The starting design is a nanobody (VHH) modelled against a C-terminal effector signal transduction response regulator-like superfamily protein from an unclassified Schmittlotzvirus, possibly just one domain of it.

Target: MTAEEYERLANEGGKHAAMFRGMAKWCREQEVVSKFTDDDKTIIRSLRRGHPRAEIAMRLAISEAMVSRRILNIWQMIDEPRTNDAGLVFALGRRGLLV

Starting nanobody: QVQLQESGGGLVQAGGSLRLSCTYSGQSFSRNTMGWFRQAPGKERETVATISPDGSRTQYADAVKGRFTISRDNAKDTVYLEMNSLKPEDTAVYYCASLSIGPDDDWPLNWGQGTQVTVSS

Computed backbone of the complex, before any changes:
Amino acid sequence: MTAEEYERLANEGGKHAAMFRGMAKWCREQEVVSKFTDDDKTIIRSLRRGHPRAEIAMRLAISEAMVSRRILNIWQMIDEPRTNDAGLVFALGRRGLLV
Amino acid sequence: QVQLQESGGGLVQAGGSLRLSCTYSGQSFSRNTMGWFRQAPGKERETVATISPDGSRTQYADAVKGRFTISRDNAKDTVYLEMNSLKPEDTAVYYCASLSIGPDDDWPLNWGQGTQVTVSS
């Protein structure tokens, strides 16, 4: 069942409307997470733990420039104003997207 | 327990070549990034090269690009460093390491004992 279908059920009203809105939100956030590569997930977990980009790059066997590019792509996927690495972790955490 | 054993170090003239090997004993070799590191006297240990678990990706320090090649053989649980066009500044103790990339935040590094590479001019 899609986020749009859950929203339709919520908009019909009834005693379960809030549950359907919550399910719709969850589906939308799962669609965003589904676009993360395995590298993206590793980067997100590592940033949450405070690892510097250089260490992340070493362990992924990619350049720091590539880590930076993946971080930019993650910002674009969540469609929020870009800040810094701590801000990304905060934004992802607020939305339940930390993997 | 994970154990790493380097071999292949020695004394070589500038412009020469060496091939280092590192055997890994333990579980999950094919799930780890492997790396070669080096430490010259009075300097900090530095990354030389890393290779992804399946071998599809490699990364090198700028100072060794084009001269060194990292590779792995997951059937033999072994990682290699082919060193060509050696320079005196490559003189160091070379260490093999395994680097976890799993979902845990406990990113253990397991080190070998090191092998001396000395490049004379």
């Amino acid at each position: 069942m899609t986020a749009e279908e859950y929203e339709r059920l919520a908009n019909e009203g009834g005693k379960h409307a809030a549950m359907f809105r919550g399910m719709a939100k969850w589906c939308r956030e799962q669609e965003v997470v589904s676009k993360f590569t395995d590298d993206d997930k590793t980067i997100i977990r590592s940033l949450r733990r405070g690892h510097p980009r250089a260490e992340i790059a070493m362990r992924l066997a990619i350049s720091e420039a590539m880590v930076s590019r993946r971080i930019l792509n993650i910002w674009q996927m969540i469609d929020e104003p870009r800040t810094n690495d701590a801000g990304l972790v905060f934004a992802l955490g607020r939305r339940g997207l930390l993997v | 327990q994970v154990q790493l054993q380097e071999s292949g170090g020695g004394l070589v003239q500038a412009g020469g070549s060496l091939r280092l090997s590192c055997t890994y004993s333990g579980q999950s070799f094919s799930r780890n990034t492997m790396g070669w590191f080096r430490q010259a006297p009075g300097k900090e240990r530095e990354t030389v090269a890393t290779i992804s678990p399946d071998g599809s990706r490699t990364q090198y320090a700028d100072a060794v690009k084009g001269r060194f090649t990292i590779s792995r053989d997951n059937a033999k649980d072994t990682v290699y460093l082919e060193m060509n066009s050696l320079k005196p500044e490559d003189t160091a103790v070379y260490y093999c390491a395994s680097l976890s990339i799993g979902p845990d935040d406990d990113w253990p590094l397991n080190w070998g004992q090191g092998t001396q590479v000395t490049v004379s001019s």

Numbering runs sequentially along each chain, with no antibody scheme. All structures and outcomes here are computed, with the effect of each change judged from a predicted complex and never measured.

The nanobody sits over target helix residues M58, R59 and L60 and the loop that follows. Its framework residues F37 and T47 lie against M58, while T33 in CDR1 and T50 in CDR2 hydrogen bond to the backbones of R59 and M58, respectively. Also in CDR2, R57 forms a salt bridge with target D39, and Q59 covers target A61, I62 and S63. CDR3 gathers around target R59 and reaches S46, R49, H51 and E55. Each candidate is compared with the reference, meaning the best design so far.

## Candidate 1: positions 100 and 105

S100->A/D105->K is predicted to be tolerated, with no real gain, so the reference stays. Binder A100 keeps the hydrogen bond to target R59, which uses the binder's backbone and needs no serine hydroxyl. K105 gives up the salt bridge to target R49 and only grazes it. Since even a charge reversal passes, that bridge probably contributes little.

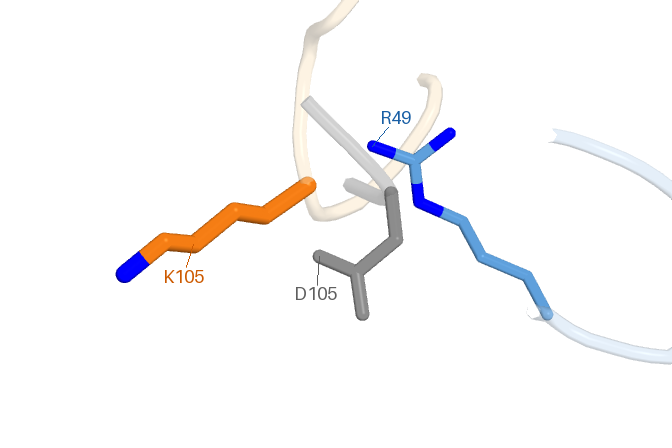
D105->K beside target R49, with the old side chain gray, the new one orange and target residues blue. Only one of the repeated predictions is pictured each time, with dashes for its possible hydrogen bonds; the text follows the consensus of the predictions, so the two can differ.

## Candidate 2: positions 28 and 109

S28->G/L109->I comes out ahead in the prediction and becomes the reference. Binder position 28 has no stable contact before or after, and I109 only brushes target R59, as the leucine did. The gains are elsewhere: binder W107 now reaches target T42 and R45, and the backbone of D105 hydrogen bonds to target R49. CDR3 may be settling differently, but this pair cannot show which change is responsible.

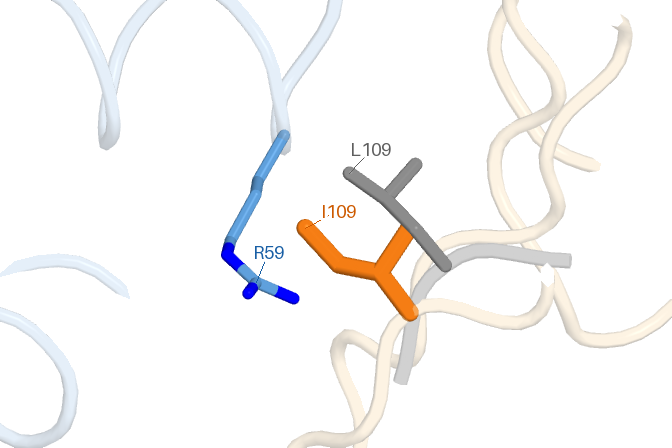
L109->I near target R59.

## Candidate 3: position 52

S52->L is predicted to strengthen binding and is carried forward. The serine hardly reached target L60 and A61, whereas leucine rests against both, plausibly filling a gap beside two nonpolar residues. Binder T50 loses its hydrogen bond to target M58 but gains contact with A61. Binder R57 adds a hydrogen bond to the A61 backbone, and I109 now meets target E55.

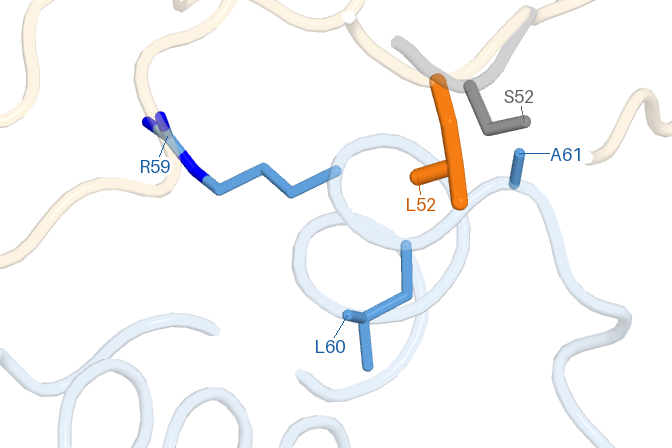
S52->L with target R59, L60 and A61.

## Candidate 4: position 106

D106->L leaves the prediction about level and is not kept. The aspartate had no lasting contact, while leucine lies against target R45, S46 and R49. Binder S100 and I101 also gain hydrogen bonds to target R59 and T42, respectively. However, binder W107 loses T42, R45 and S46, so this looks like one set of contacts traded for another.

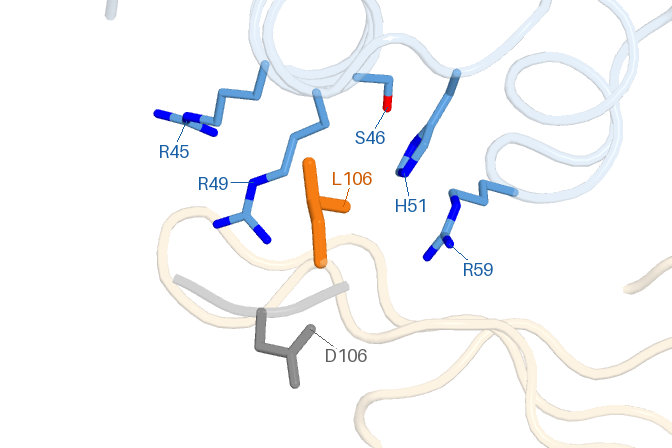
D106->L with target R45, S46, R49, H51 and R59, the old binder laid onto the new pose.

## Candidate 5: position 102

With G102->I, predicted binding is essentially unchanged, and the reference stands. Neither residue holds a contact with the target. Binder P103 moves onto target T42, R45 and S46, while W107 leaves the first two and I109 leaves target E55. Apparently CDR3 can cover this helix in several comparable ways.

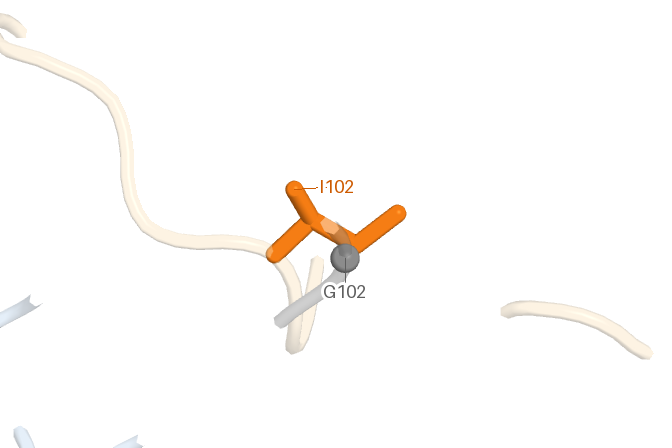
G102->I, with no target residue close enough to draw.

## Candidate 6: positions 101, 104 and 105

I101->V/D104->F/D105->S comes out behind in the prediction and is dropped. Binder V101 still meets target R59, but F104 only skims it and lacks the backbone hydrogen bond that D104 made to target R49. S105 gains backbone hydrogen bonds to target H51 and R59, and D106 meets R49, while W107 loses T42, R45 and S46. The loop seems to rearrange unfavorably, though no single change can be blamed.

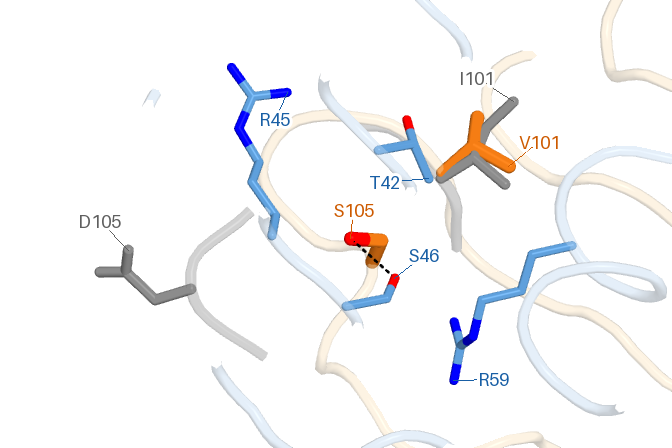
D105->S and I101->V with target T42, R45, S46 and R59, the old binder laid onto the new pose.

## Candidate 7: position 101

I101->Y is predicted to weaken binding, so isoleucine stays. Tyrosine still lies against target R59, but binder W107 loses target T42 and R45. The larger ring may fit the loop less well. The contacts are an incomplete explanation, since candidates 4 and 5 lose those same ones without penalty, albeit with gains to offset them.

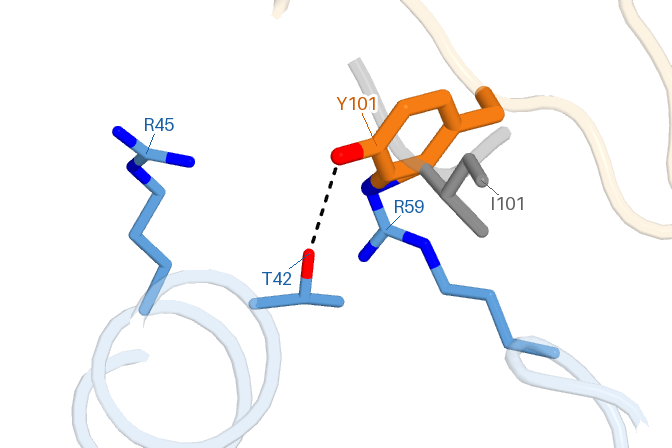
I101->Y with target T42, R45 and R59.

## Candidate 8: position 109

Restoring leucine with I109->L is predicted to be damaging and is rejected. The binder's contact from this position to target E55 disappears, and W107 loses target R45, although P103 gains a backbone hydrogen bond to R49. The two side chains are isomers, so isoleucine's branch near the backbone probably matters. This also suggests that I109 contributed to the gain in candidate 2.

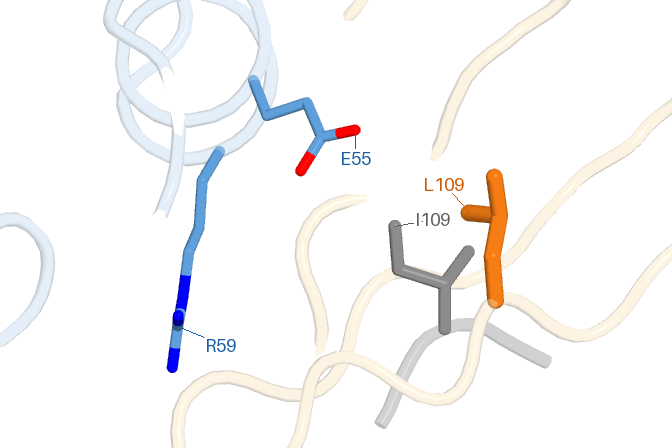
I109->L with target E55 and R59.

## Candidate 9: positions 57, 99 and 104

R57->M/L99->F/D104->G falls far behind in the prediction and is discarded. The complex has no reliable placement, so new contacts cannot be read. In the reference, binder R57 pairs with target D39, hydrogen bonds to the backbones of L60 and A61, and leans on I62. Methionine cannot replace those polar interactions, which makes it a suspect. But binder L99 against target R59 and D104 beside target R49 change too.

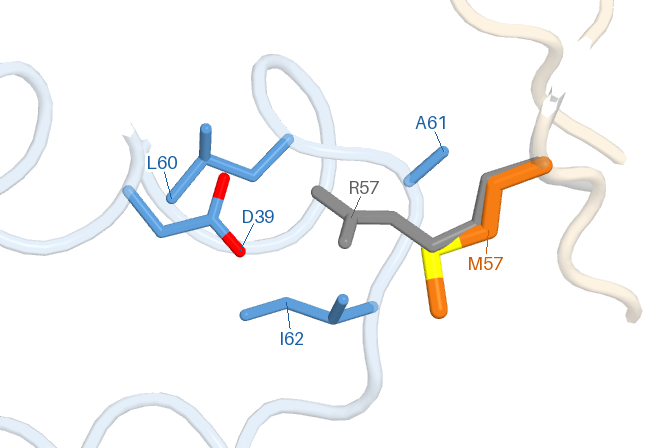
R57->M with target D39, L60, A61 and I62, the variant laid onto the earlier design's pose.

## Candidate 10: positions 33, 52 and 57

T33->A/L52->H/R57->K is predicted to weaken binding sharply, and the reference is retained. Again the binding mode is uncertain. Alanine lacks the hydroxyl that binder T33 offers to the target R59 backbone, histidine puts a polar ring where L52 met target L60 and A61, and lysine has fewer hydrogen bond donors than R57. Any of these could contribute.

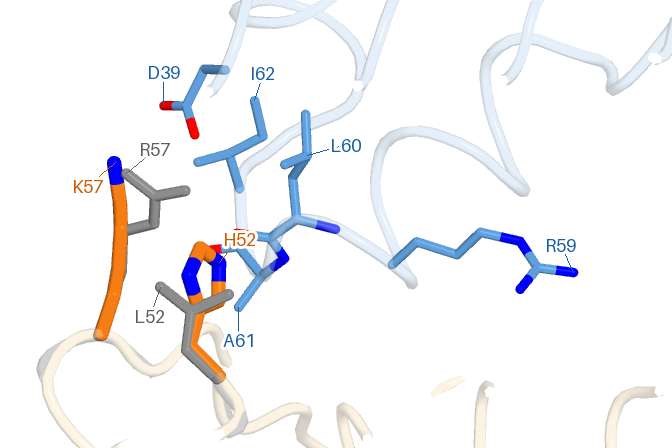
R57->K and L52->H with target D39, R59, L60, A61 and I62, the variant laid onto the earlier design's pose.

## Candidate 11: positions 33 and 52

For T33->D/L52->F the prediction is far behind the reference, which stays. No dependable pose emerges. An aspartate near target R59 may sound attractive, but binder T33 bonds to that residue's backbone, probably by donating to the carbonyl, which a carboxylate cannot do. Phenylalanine might also crowd target L60 and A61, and the two effects are not separated.

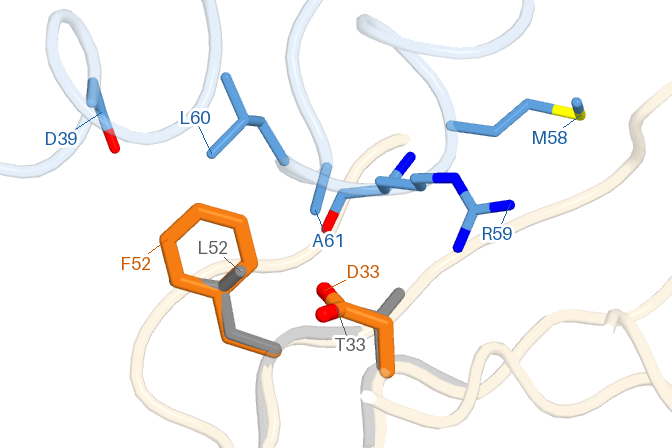
L52->F and T33->D with target D39, M58, R59, L60 and A61, the variant laid onto the earlier design's pose.

## Candidate 12: position 33

T33->K alone is predicted to be severely damaging and is not adopted. The nanobody no longer docks convincingly. A long, positive side chain replaces a small hydroxyl-bearing one directly against target R59, so lost hydrogen bond geometry, crowding and repulsion are all possible causes.

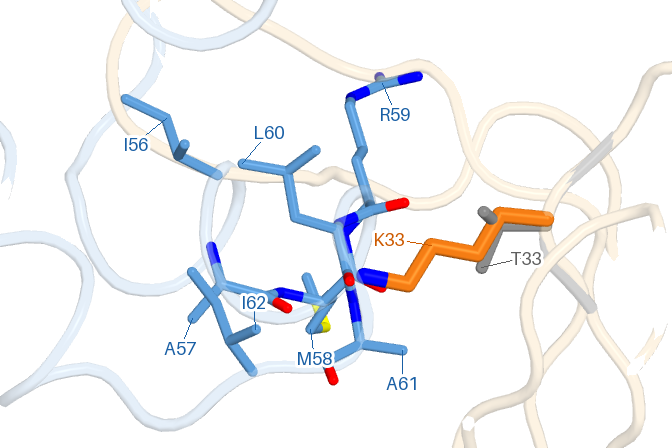
T33->K beside target residues I56 through I62, the variant laid onto the earlier design's pose.

## Candidate 13: position 101

I101->D comes out behind in the prediction and is set aside. The aspartate forms no salt bridge with target R59 and loses the contact isoleucine had there. Binder W107 also lets go of target R45, and I109 of E55. Together with the tyrosine result, this suggests the position suits a moderately sized aliphatic side chain against the arginine.

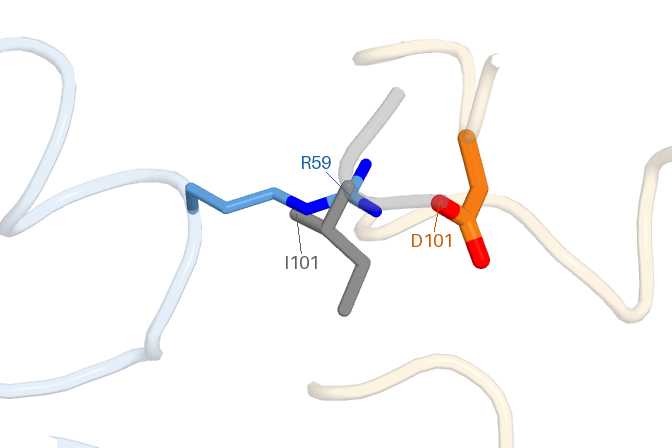
I101->D with target R59, the old binder laid onto the new pose.

## Candidate 14: position 33

A large loss of binding is predicted for T33->I, so threonine stays. There is no trustworthy pose to inspect. Isoleucine keeps threonine's branching and adds no charge, so repulsion cannot explain every loss at this position. More likely the binder needs the hydroxyl that bonds to the target R59 backbone, the small size, or both.

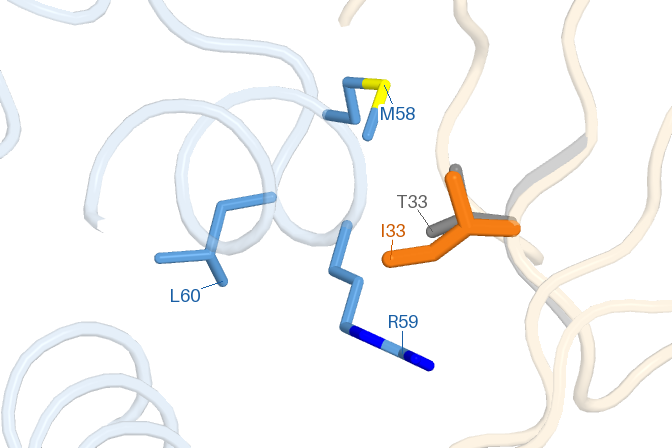
T33->I with target M58, R59 and L60, the variant laid onto the earlier design's pose.

## Candidate 15: positions 33 and 59

T33->Q/Q59->Y trails far behind in the prediction and is dropped, with the docking again unresolved. Glutamine can donate a hydrogen bond, but its length may misplace the donor relative to the target R59 backbone. Tyrosine also replaces binder Q59 over target A61, I62 and S63. Because changing T33 alone can be this costly, little can be concluded about the tyrosine.

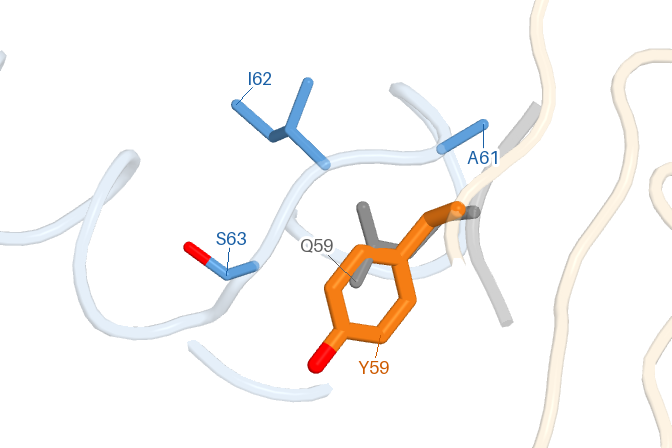
Q59->Y with target A61, I62 and S63.

## Candidate 16: positions 59, 99 and 100

Q59->D/L99->H/S100->Y is predicted to weaken binding greatly and is not kept. Here the contacts remain readable. The shorter binder D59 keeps target I62 and S63 but loses A61. H99 touches target M58 as well as R59, Y100 preserves the backbone hydrogen bond to R59, and G102 adds another, while W107 loses target T42, R45 and S46. Polar groups near nonpolar surface may be costly, but the contacts do not explain so large a drop.

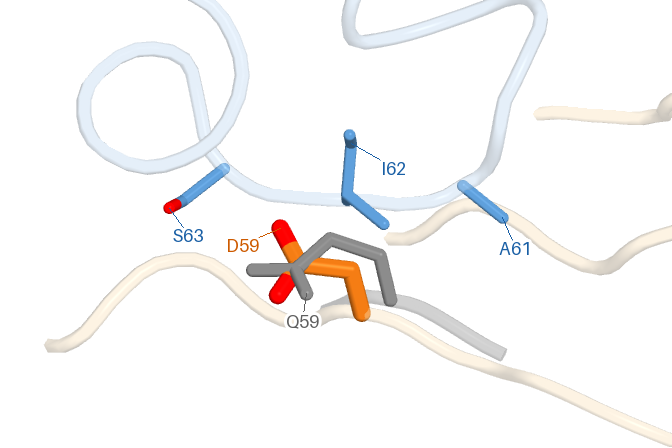
Q59->D with target A61, I62 and S63.

## Candidate 17: position 57

R57->K by itself is predicted to be highly damaging, and the reference holds. No well-defined complex results, even though the charge is conserved. Arginine's flat guanidinium can donate hydrogen bonds in several directions, and lysine's single amine probably cannot serve target D39 and the L60 and A61 backbones at once. This change could suffice to explain candidate 10.

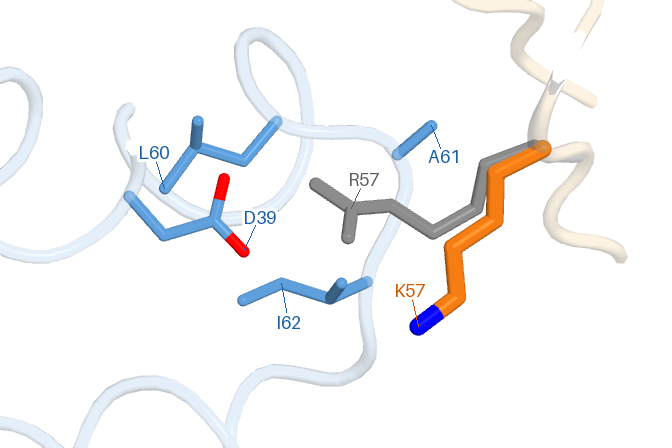
R57->K with target D39, L60, A61 and I62, the variant laid onto the earlier design's pose.

## Candidate 18: positions 99, 100 and 108

L99->F/S100->P/P108->I is predicted to be advantageous and becomes the reference. Binder F99 covers target M58 as well as R59, and an aromatic ring suits both methionine and arginine. P100 keeps the backbone hydrogen bond to R59, presumably through its carbonyl, and may stiffen the loop. I108 loses the proline's faint touch on R59. Binder P103 gains target R45, while Q59 loses target S63. The credit belongs to the set, though F99 now looks an unlikely sole cause of the drop in candidate 9.

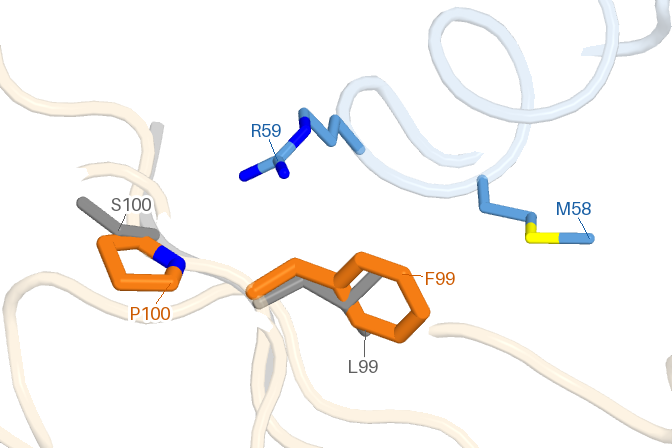
L99->F and S100->P with target M58 and R59.

## Candidate 19: positions 50, 57 and 109

T50->N/R57->A/I109->V comes out far behind in the prediction and is rejected. Its placement is too uncertain to assign contacts. Alanine removes the side chain that tied binder position 57 to target D39, L60 and A61, the likeliest cause given the lysine result. Changing binder T50 against target M58 and A61, and shortening I109 beside target E55, may add to the loss.

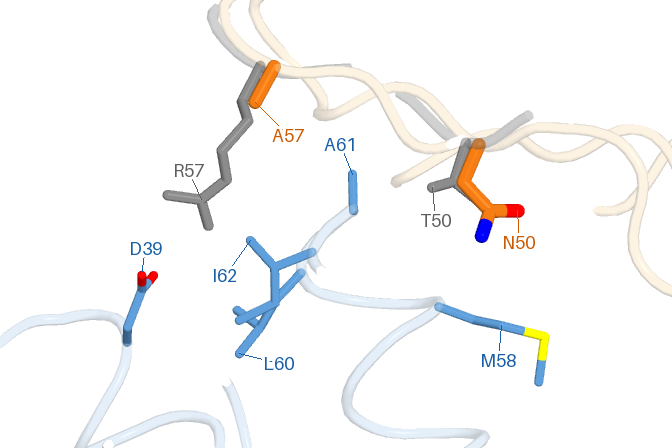
R57->A and T50->N with target D39, M58, L60, A61 and I62.

## What the target wants

The best design is candidate 18, which carries S28->G/S52->L/L99->F/S100->P/P108->I/L109->I. It comes out far ahead of the start in the prediction, with a confidently modelled interface.

Final nanobody: QVQLQESGGGLVQAGGSLRLSCTYSGQGFSRNTMGWFRQAPGKERETVATILPDGSRTQYADAVKGRFTISRDNAKDTVYLEMNSLKPEDTAVYYCASFPIGPDDDWIINWGQGTQVTVSS

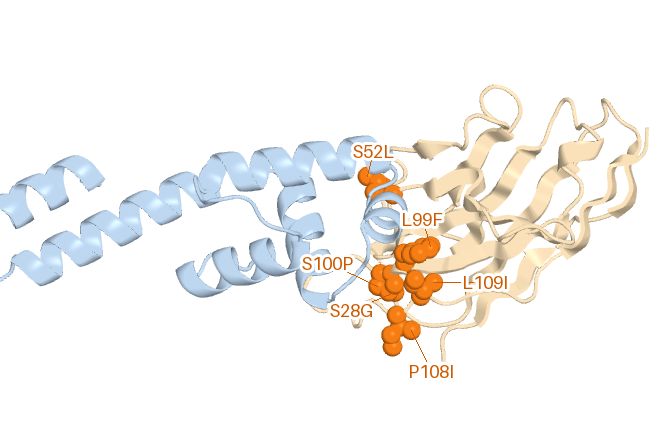
The whole final complex, with the target pale blue, the binder pale orange and side chains that differ from the start as orange spheres.

The predictions favor two precise polar anchors on the binder: threonine at 33 for the target R59 backbone, and arginine at 57 for target D39 and the L60 and A61 backbones. Every candidate that alters either one falls far behind.

Around these, they favor nonpolar packing: binder L52 on target L60 and A61, I101 on target R59, and I109 beside target E55. Binder F99 over target M58 and R59 is supported as part of a set with P100 and I108. Binder F37, T50 and Q59 complete the cover from target M58 to I62, and W107, never itself changed, spans target T42, R45, S46, R49, H51 and R59.

The predictions argue against swapping lysine for R57, placing aspartate or tyrosine at 101, or returning 109 to leucine. Acidic side chains bring no automatic benefit near this target's arginines, and extra hydrophobic bulk at binder 102 or 106 merely redistributes contacts.